Fitting a nanobody to a Mycobacteriales alpha/beta hydrolase

The site on this alpha/beta hydrolase from Mycobacteriales poses a mixed chemical problem. Its helices expose nonpolar side chains, while the neighbouring strands and loops present arginines and backbone polar groups. A binder has to cover the greasy surface without stripping water from polar atoms that it cannot partner.

Target sequence: MYLAEFVAPGPLTDDIADELSWKTAEFTSRIVLIVHGRRVGAQCLSLCWKELKIRRGTAVAVTTDRGFHPPDLEDRRALKEFTELFQTLTARR

Starting nanobody: EVQLVESGGGLVQAGGSLRLFCAASGFTDSDYDDAWLRQAPGKRREWVALISSDGQIYYADSVKDRFTISRDNAKNTVSLQMNSLKPEDTAIYFCARWGYGSPGLWGQGTQVTVSS

In silico complex, binder last:
Amino acid sequence: MYLAEFVAPGPLTDDIADELSWKTAEFTSRIVLIVHGRRVGAQCLSLCWKELKIRRGTAVAVTTDRGFHPPDLEDRRALKEFTELFQTLTARR
Amino acid sequence: EVQLVESGGGLVQAGGSLRLFCAASGFTDSDYDDAWLRQAPGKRREWVALISSDGQIYYADSVKDRFTISRDNAKNTVSLQMNSLKPEDTAIYFCARWGYGSPGLWGQGTQVTVSS
Repeated sequence: MYLAEFVAPGPLTDDIADELSWKTAEFTSRIVLIVHGRRVGAQCLSLCWKELKIRRGTAVAVTTDRGFHPPDLEDRRALKEFTELFQTLTARR
Repeated sequence: EVQLVESGGGLVQAGGSLRLFCAASGFTDSDYDDAWLRQAPGKRREWVALISSDGQIYYADSVKDRFTISRDNAKNTVSLQMNSLKPEDTAIYFCARWGYGSPGLWGQGTQVTVSS
């Protein structure tokens, strides 16, 4: 299991949440978002993002595991790409 | 070999109902998130409903209270009950699965057409 922690640069929107949900479909890894002590599958974001109350300054953790293409490397790649996309999209003004 | 196969699509009049099925095969564990997505002509694919591995259920606002996602782990199937159908629900519907042993897989899709 791999972990990244960061502070959200900004809030989610419908479009950002949708894009992040679609990003998870690129990997076989299980991608879990941890926010305000809640654990959600990152693919849920397009449907549940409002309940997470993410805004600039919210502490966010992401975990990856169980990737097959190939094991371990896919999990690290998924973690990097998902967290980079999250921060890039939420930093836009 | 893992597979997802959608079925149950068809033509229905507005106000009618359809039930979609997703048959999953070749998966070795039970710790999956399952979803239905749809793509209408000329539009991007959108998320419709999701059921998480721990049983949490989420819907798009446009289908809330009309659609119901369910999962039968014994039969390894996921269903989408669609009631009060509208012409804007016309799309190809896909099921998708994430989790251990799942490559972010989805099926070929099943066409749903709602006539006015």

Residues are numbered sequentially along each chain, not by an antibody scheme, and substitutions are always in the binder. All structures and binding changes here come from computational prediction, and none is measured. Each variant is built on and compared with the reference, the best design so far.

1. The first variant combines Y58V, W98M and G104I. In CDR2, Tyr58 lies against target Cys44, Leu47 and Cys48. In CDR3, Trp98 hydrogen-bonds to target Thr24 and rests on Gln43, while Gly104 grazes target Ala25 and Phe27. There is reason to expect that the set makes binding much weaker. No reliable pose emerges; removing two aromatic rings may be costly, but the blame cannot be divided.

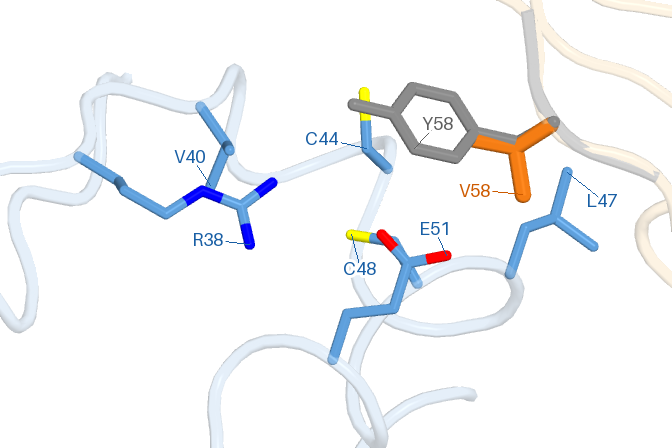
Y58V, overlaid on the earlier pose near target Cys44, Leu47 and Cys48, with the old side chain gray, the new one orange and target residues blue. The close-ups each come from a single predicted structure, whose polar contacts are dashed; the discussion ignores those that don't recur across predictions.

2. Y58I alone replaces the ring that covers target Cys44, Leu47 and Cys48. Predicted binding is impaired, and the complex cannot be placed with confidence. Isoleucine is hydrophobic but shorter and branched near the backbone, so this helical patch probably needs the reach and flat face of tyrosine.

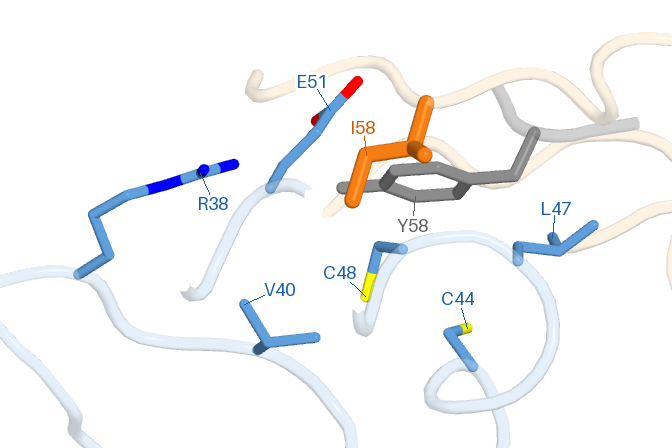
Y58I beside target Cys44, Leu47 and Cys48.

3. Y59V changes the next CDR2 residue, which only brushes target Leu47. The substitution leaves the modelled complex about as stable as before, and is not kept. Valine brushes the same leucine, although binder Trp98 slips off target Gln43. This ring appears peripheral to the interface.

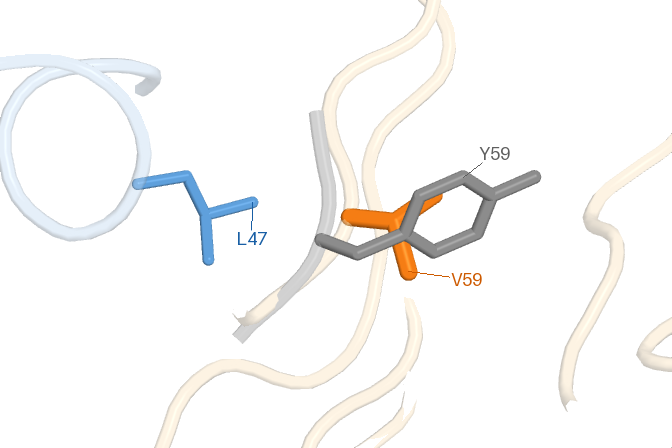
Y59V beside target Leu47.

4. L50F, G99P and S102Y come together. Leu50 in CDR2 sits on target Gln43 and Cys44; in CDR3, Gly99 is loosely near target Thr28 and Arg30, and Ser102 near Thr28 and Phe68. We can expect stronger binding, and this becomes the reference. Phe50 keeps the leucine's partners, Pro99 meets target Arg66, and Tyr102 reaches target Thr28 and His69, hydrogen-bonding to the latter. Binder Trp98 now hydrogen-bonds to the backbone of target Phe27, and Tyr100 pairs backbone to backbone with target Thr28, although binder Asp33 loses its bond to target Gln43. Proline may brace the loop, but no substitution can be credited individually.

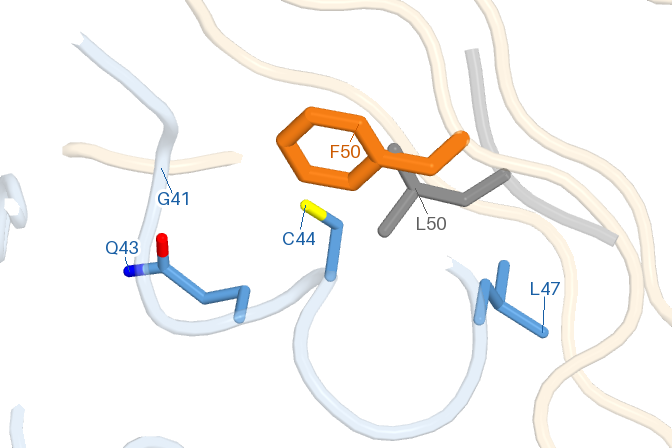
L50F among target Gly41, Gln43, Cys44 and Leu47.

5. Y100G removes a side chain that leans on target Phe68, at the residue whose backbone bonds to target Thr28. Computed binding is improved, and the glycine is carried forward. The backbone bond survives, binder Val2 takes up contact with Phe68, and binder Asp33 gains a salt bridge to target Arg30. Hydrogen bonds from binder Asp31 and Tyr102 are lost. The useful part of position 100 seems to be its main chain, which may settle more easily without the ring.

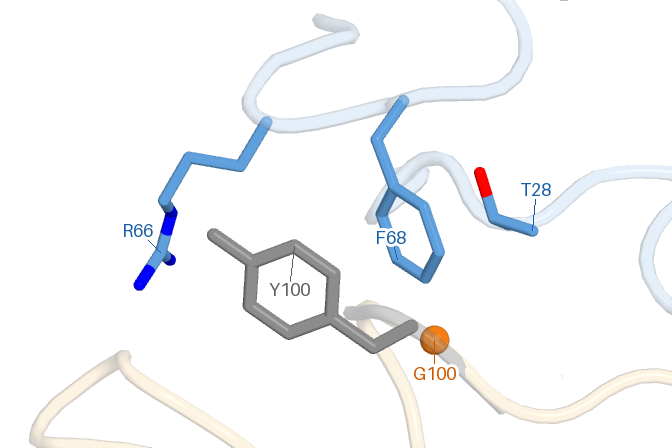
Y100G near target Thr28, Arg66 and Phe68.

6. Y102L exchanges a ring that now rests on target Ala25 and Thr28. The prediction is a complex of essentially unchanged stability, so Tyr102 stays. Leucine lies against target Phe27 and Thr28, suggesting that an aliphatic chain covers this edge as adequately as a ring.

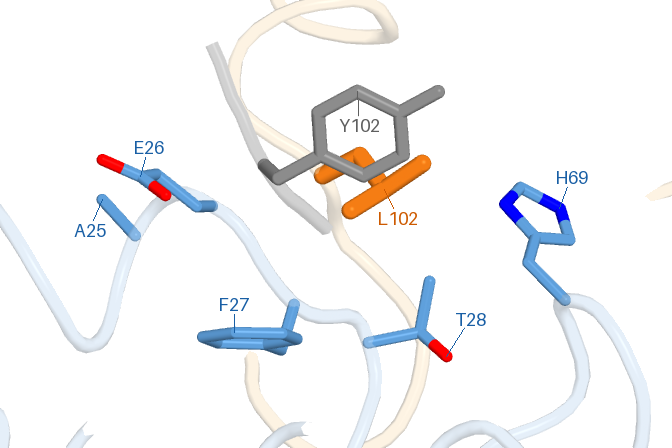
Y102L near target Ala25, Phe27 and Thr28.

7. This variant carries F50L, W98L and G100P. Phe50 covers target Gln43 and Cys44; Trp98 contacts target Ala25, Thr28 and Gln43 and bonds to the Phe27 backbone; Gly100 pairs with target Thr28. Much weaker binding is expected. Leu50 retains only Cys44, Leu98 only Gln43, and Pro100 scarcely reaches Thr28. Both hydrogen bonds to that target loop disappear, a plausible cost, since leucine has no side-chain donor and proline restricts the backbone and lacks an amide hydrogen. The individual effects remain unresolved.

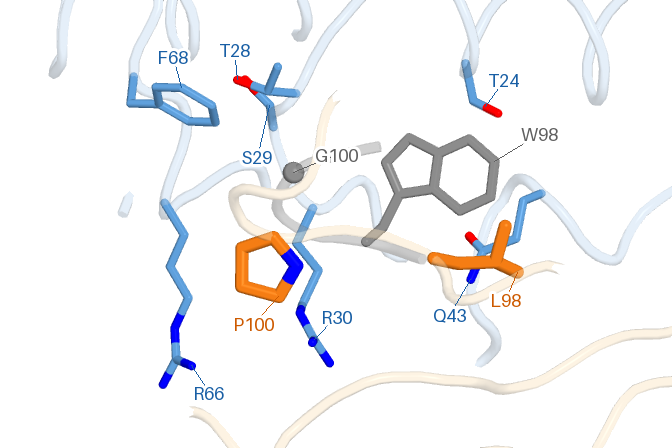
W98L and G100P near target Thr24, Thr28, Arg30 and Gln43.

8. Y102R puts a long, charged side chain where tyrosine touches target Ala25 and Thr28. Binding is predicted to improve, and Arg102 enters the reference. Arginine itself contacts only Thr28, while binder Asp29 in CDR1 newly packs against target Arg66. No salt bridge from Arg102 appears, so the contacts do not fully explain the gain.

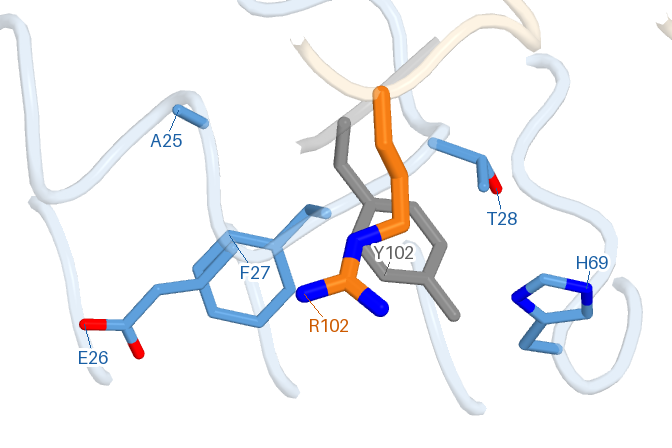
Y102R near target Ala25, Glu26 and Thr28.

9. W98S removes the indole that spans target Ala25, Thr28 and Gln43 and bonds to the Phe27 backbone. In the model, the complex is about as stable as before, and Trp98 is retained. Serine makes only glancing contact with target Ser29, Arg30 and Gln43, and binder Asp29 loses its packing on target Arg66. The contacts do not account for this tolerance, but the indole's bulk seems dispensable here.

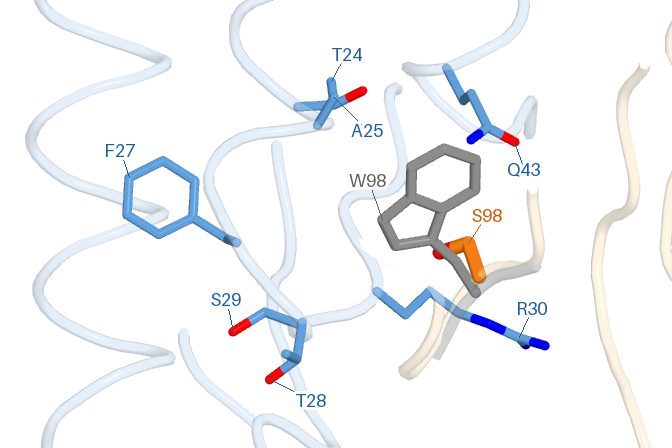
W98S near target Phe27, Thr28, Ser29 and Gln43.

10. D29W, Y58M and P99Y touch all three CDRs. Asp29 forms a salt bridge with target Arg66, and Pro99 lies against target Arg30 and Arg66. Tyr58 now hydrogen-bonds to target Arg38 while covering Cys44, Leu47, Cys48 and Glu51. There is reason to expect far weaker binding, with no dependable pose. Losing the charge, the phenol ring or the proline's constraint could each contribute.

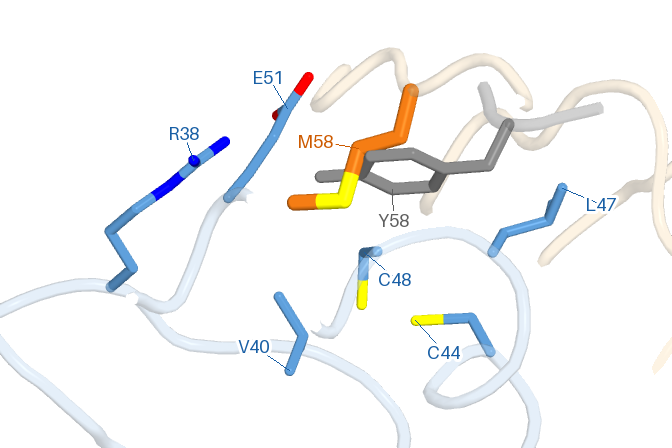
Y58M near target Arg38, Cys44, Leu47, Cys48 and Glu51.

11. D31N neutralizes a CDR1 carboxylate that bridges target Arg30 and Arg66. Modelled binding is impaired. Asparagine stays only marginally in touch with either arginine, and a new hydrogen bond from binder Tyr58 to target Glu51 does not make up the difference. Because the amide is nearly the same shape as the acid, the loss points to the negative charge itself.

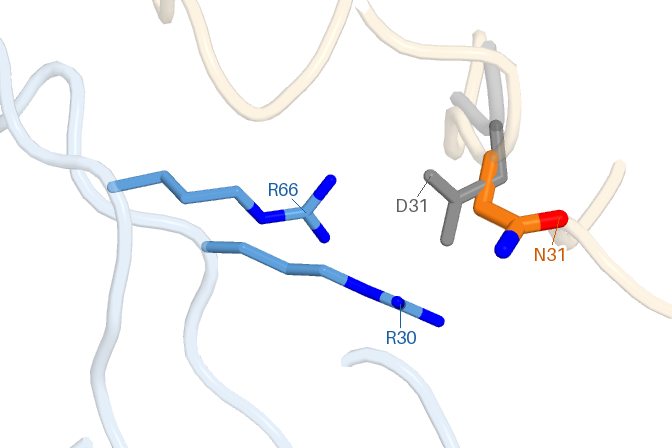
D31N beside target Arg30 and Arg66.

12. D29R, D33R and F50H alter the salt-bridge partner of target Arg66, an aspartate skimming target Gly41 and Gln43, and the ring on target Gln43 and Cys44, respectively. Together they are predicted to destabilize the complex severely, and no credible pose is found. Reversing two charges near the target's arginines probably introduces repulsion, though the more polar histidine may also matter.

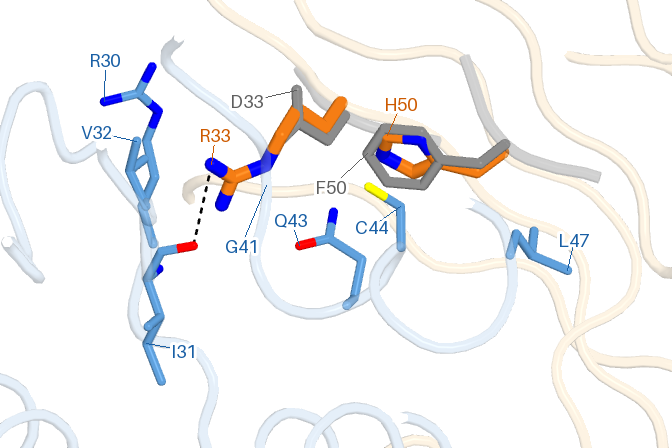
D33R and F50H near target Arg30, Gly41, Gln43 and Cys44.

13. Next come Y59M, P99A and G100W. Tyr59 grazes target Leu47, Pro99 contacts target Arg30 and Arg66, and Gly100 holds the backbone bond to target Thr28. We should expect much weaker binding. The pose shifts: Met59 still grazes Leu47, Ala99 has no persistent partner, and Trp100 lies against target Ser29, Arg30, Gln43 and Arg66. The Thr28 bond goes, as does the salt bridge from binder Asp29. The remodelled CDR3 is the likelier cause, with new packing apparently a poor exchange for those polar interactions.

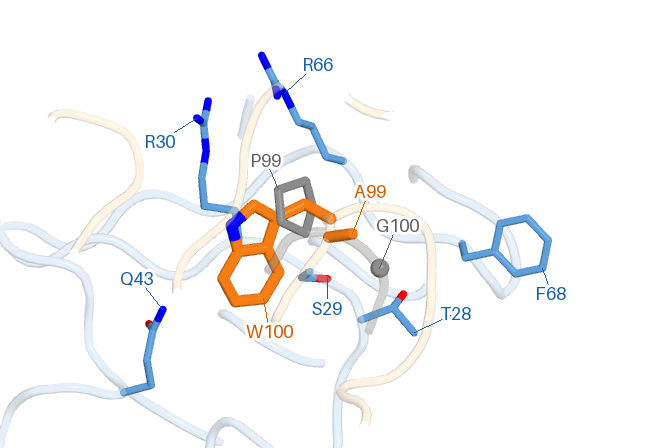
G100W and P99A near target Thr28, Arg30, Gln43 and Arg66.

14. D29Q, R102Y and L105V replace the acid paired with target Arg66, the arginine on target Thr28, and a CDR3 leucine with no regular target contact. Predicted binding is impaired. Neither Gln29 nor Val105 holds on to the target, while Tyr102 spreads over target Glu26, Phe27, Thr28 and His69. The result fits the earlier preference for Arg102, and the missing salt bridge may add to it.

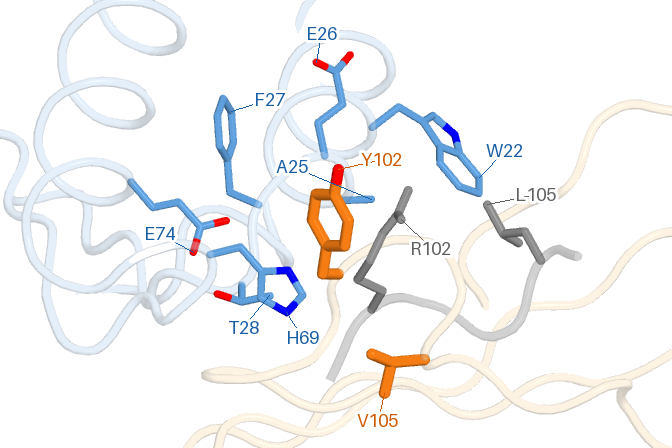
R102Y and L105V near target Trp22, Glu26, Thr28 and His69.

15. G100Q adds a flexible, polar side chain to the residue whose backbone pairs with target Thr28. The computed complex is strongly destabilized. Glutamine only skirts target Arg30 and Arg66, the backbone bond is gone, binder Asp29 leaves Arg66, and binder Trp98 leaves Thr28. The substitution seems to disturb the seating of the whole loop. Size alone cannot explain this, since tyrosine kept the backbone bond in an earlier design.

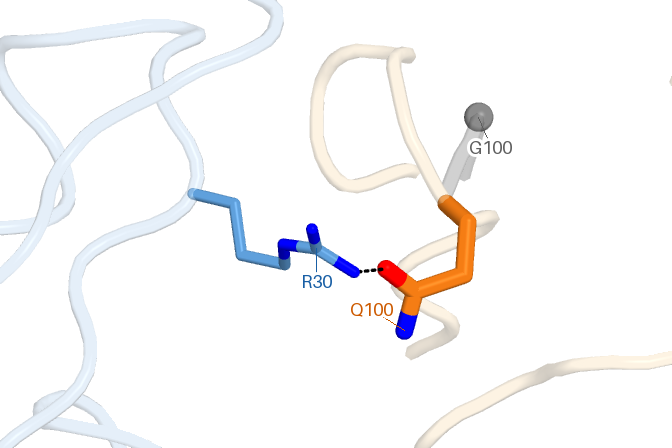
G100Q near target Arg30, with the earlier binder overlaid on the new pose.

16. W98M, this time alone, replaces the tryptophan that touches target Ala25, Thr28 and Gln43 and bonds to the Phe27 backbone. Weaker binding is expected. Methionine keeps only the Gln43 contact. Given that serine is tolerated, lost bulk is an unlikely explanation; a nonpolar chain with no hydrogen-bond donor may sit poorly beside the exposed target backbone.

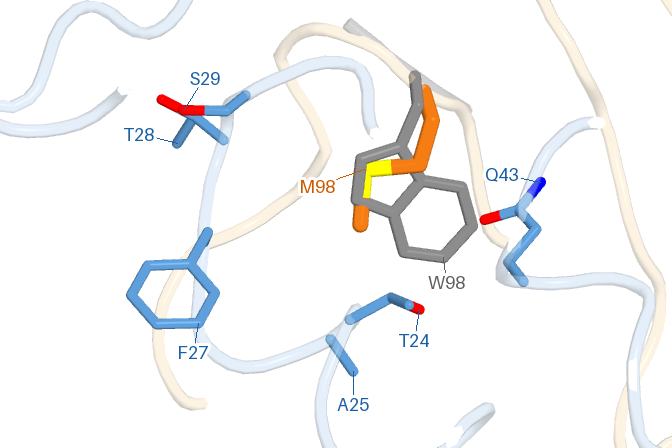
W98M near target Ala25, Phe27, Thr28 and Gln43.

17. D31F, P99F and G100L place hydrophobic side chains where Asp31 and Pro99 meet target Arg30 and Arg66, and where Gly100 bonds to target Thr28. Binding is greatly impaired in the prediction, which yields no trustworthy pose. The result agrees with the single substitutions at positions 31 and 100, but says nothing separate about Phe99.

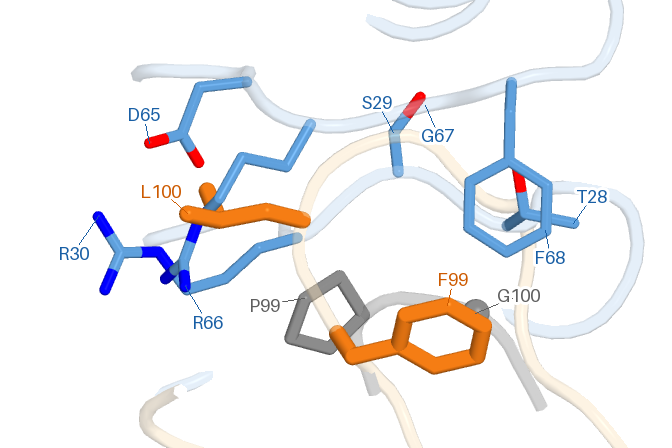
P99F and G100L, overlaid on the earlier pose near target Thr28, Arg30 and Arg66.

18. W98Q offers an amide in place of the indole that bonds to the target Phe27 backbone and covers Ala25, Thr28 and Gln43. This leaves the modelled stability about the same, and the reference stands. Glutamine keeps the Gln43 contact and hydrogen-bonds to the backbone of target Thr24 instead. Tryptophan, serine and glutamine can all donate a hydrogen bond, which may be what separates them from methionine, although no such bond is seen for serine.

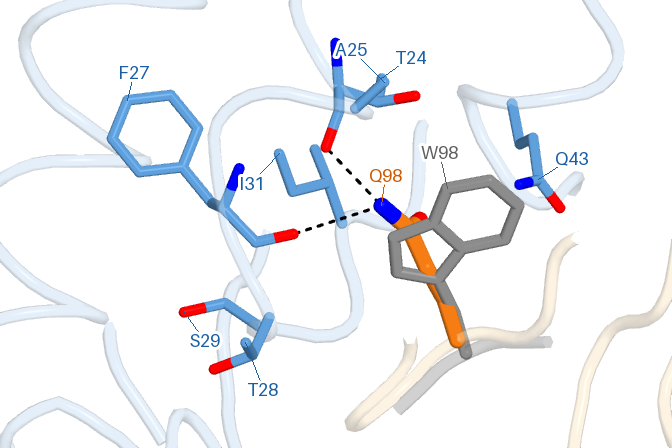
W98Q near target Thr24, Phe27 and Gln43.

The best design overall is variant 8, which differs from the start by L50F, G99P, Y100G and S102R. It is predicted to bind far better than the starting nanobody, with a confidently modelled interface.

Final nanobody: EVQLVESGGGLVQAGGSLRLFCAASGFTDSDYDDAWLRQAPGKRREWVAFISSDGQIYYADSVKDRFTISRDNAKNTVSLQMNSLKPEDTAIYFCARWPGGRPGLWGQGTQVTVSS

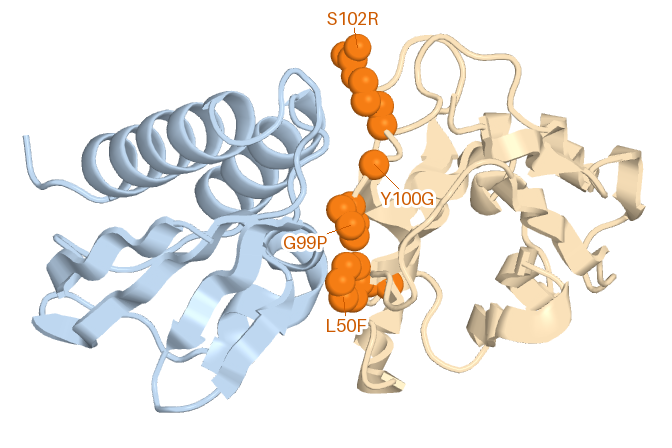
The final complex, with the target pale blue, the binder pale orange and the side chains that differ from the start as orange spheres.

On the target's helices, the predictions favor broad, largely aromatic cover. Binder Tyr58 spans target Cys44, Leu47 and Cys48, where isoleucine is a poor substitute, and Phe50 covers target Gln43 and Cys44. Framework Leu37, Arg45 and Trp47 gather around target Trp22, with Trp47 also reaching the helix that carries Leu47; these residues are never varied, so their role is inferred from contacts. Binder position 59 appears tolerant.

Opposite target Arg30 and Arg66, the predictions favor negative charge, most clearly from binder Asp31 and probably from Asp29. Along the target loop around Thr28, they favor Gly100 with its backbone hydrogen bond, tryptophan or a polar residue at binder position 98, and arginine over tyrosine at 102. Pro99 belongs to this arrangement, though neither it nor Phe50 is tested alone. The changes to avoid are neutralizing or reversing the CDR1 acids, giving up the ring at 58, putting methionine at 98, and adding a side chain at 100.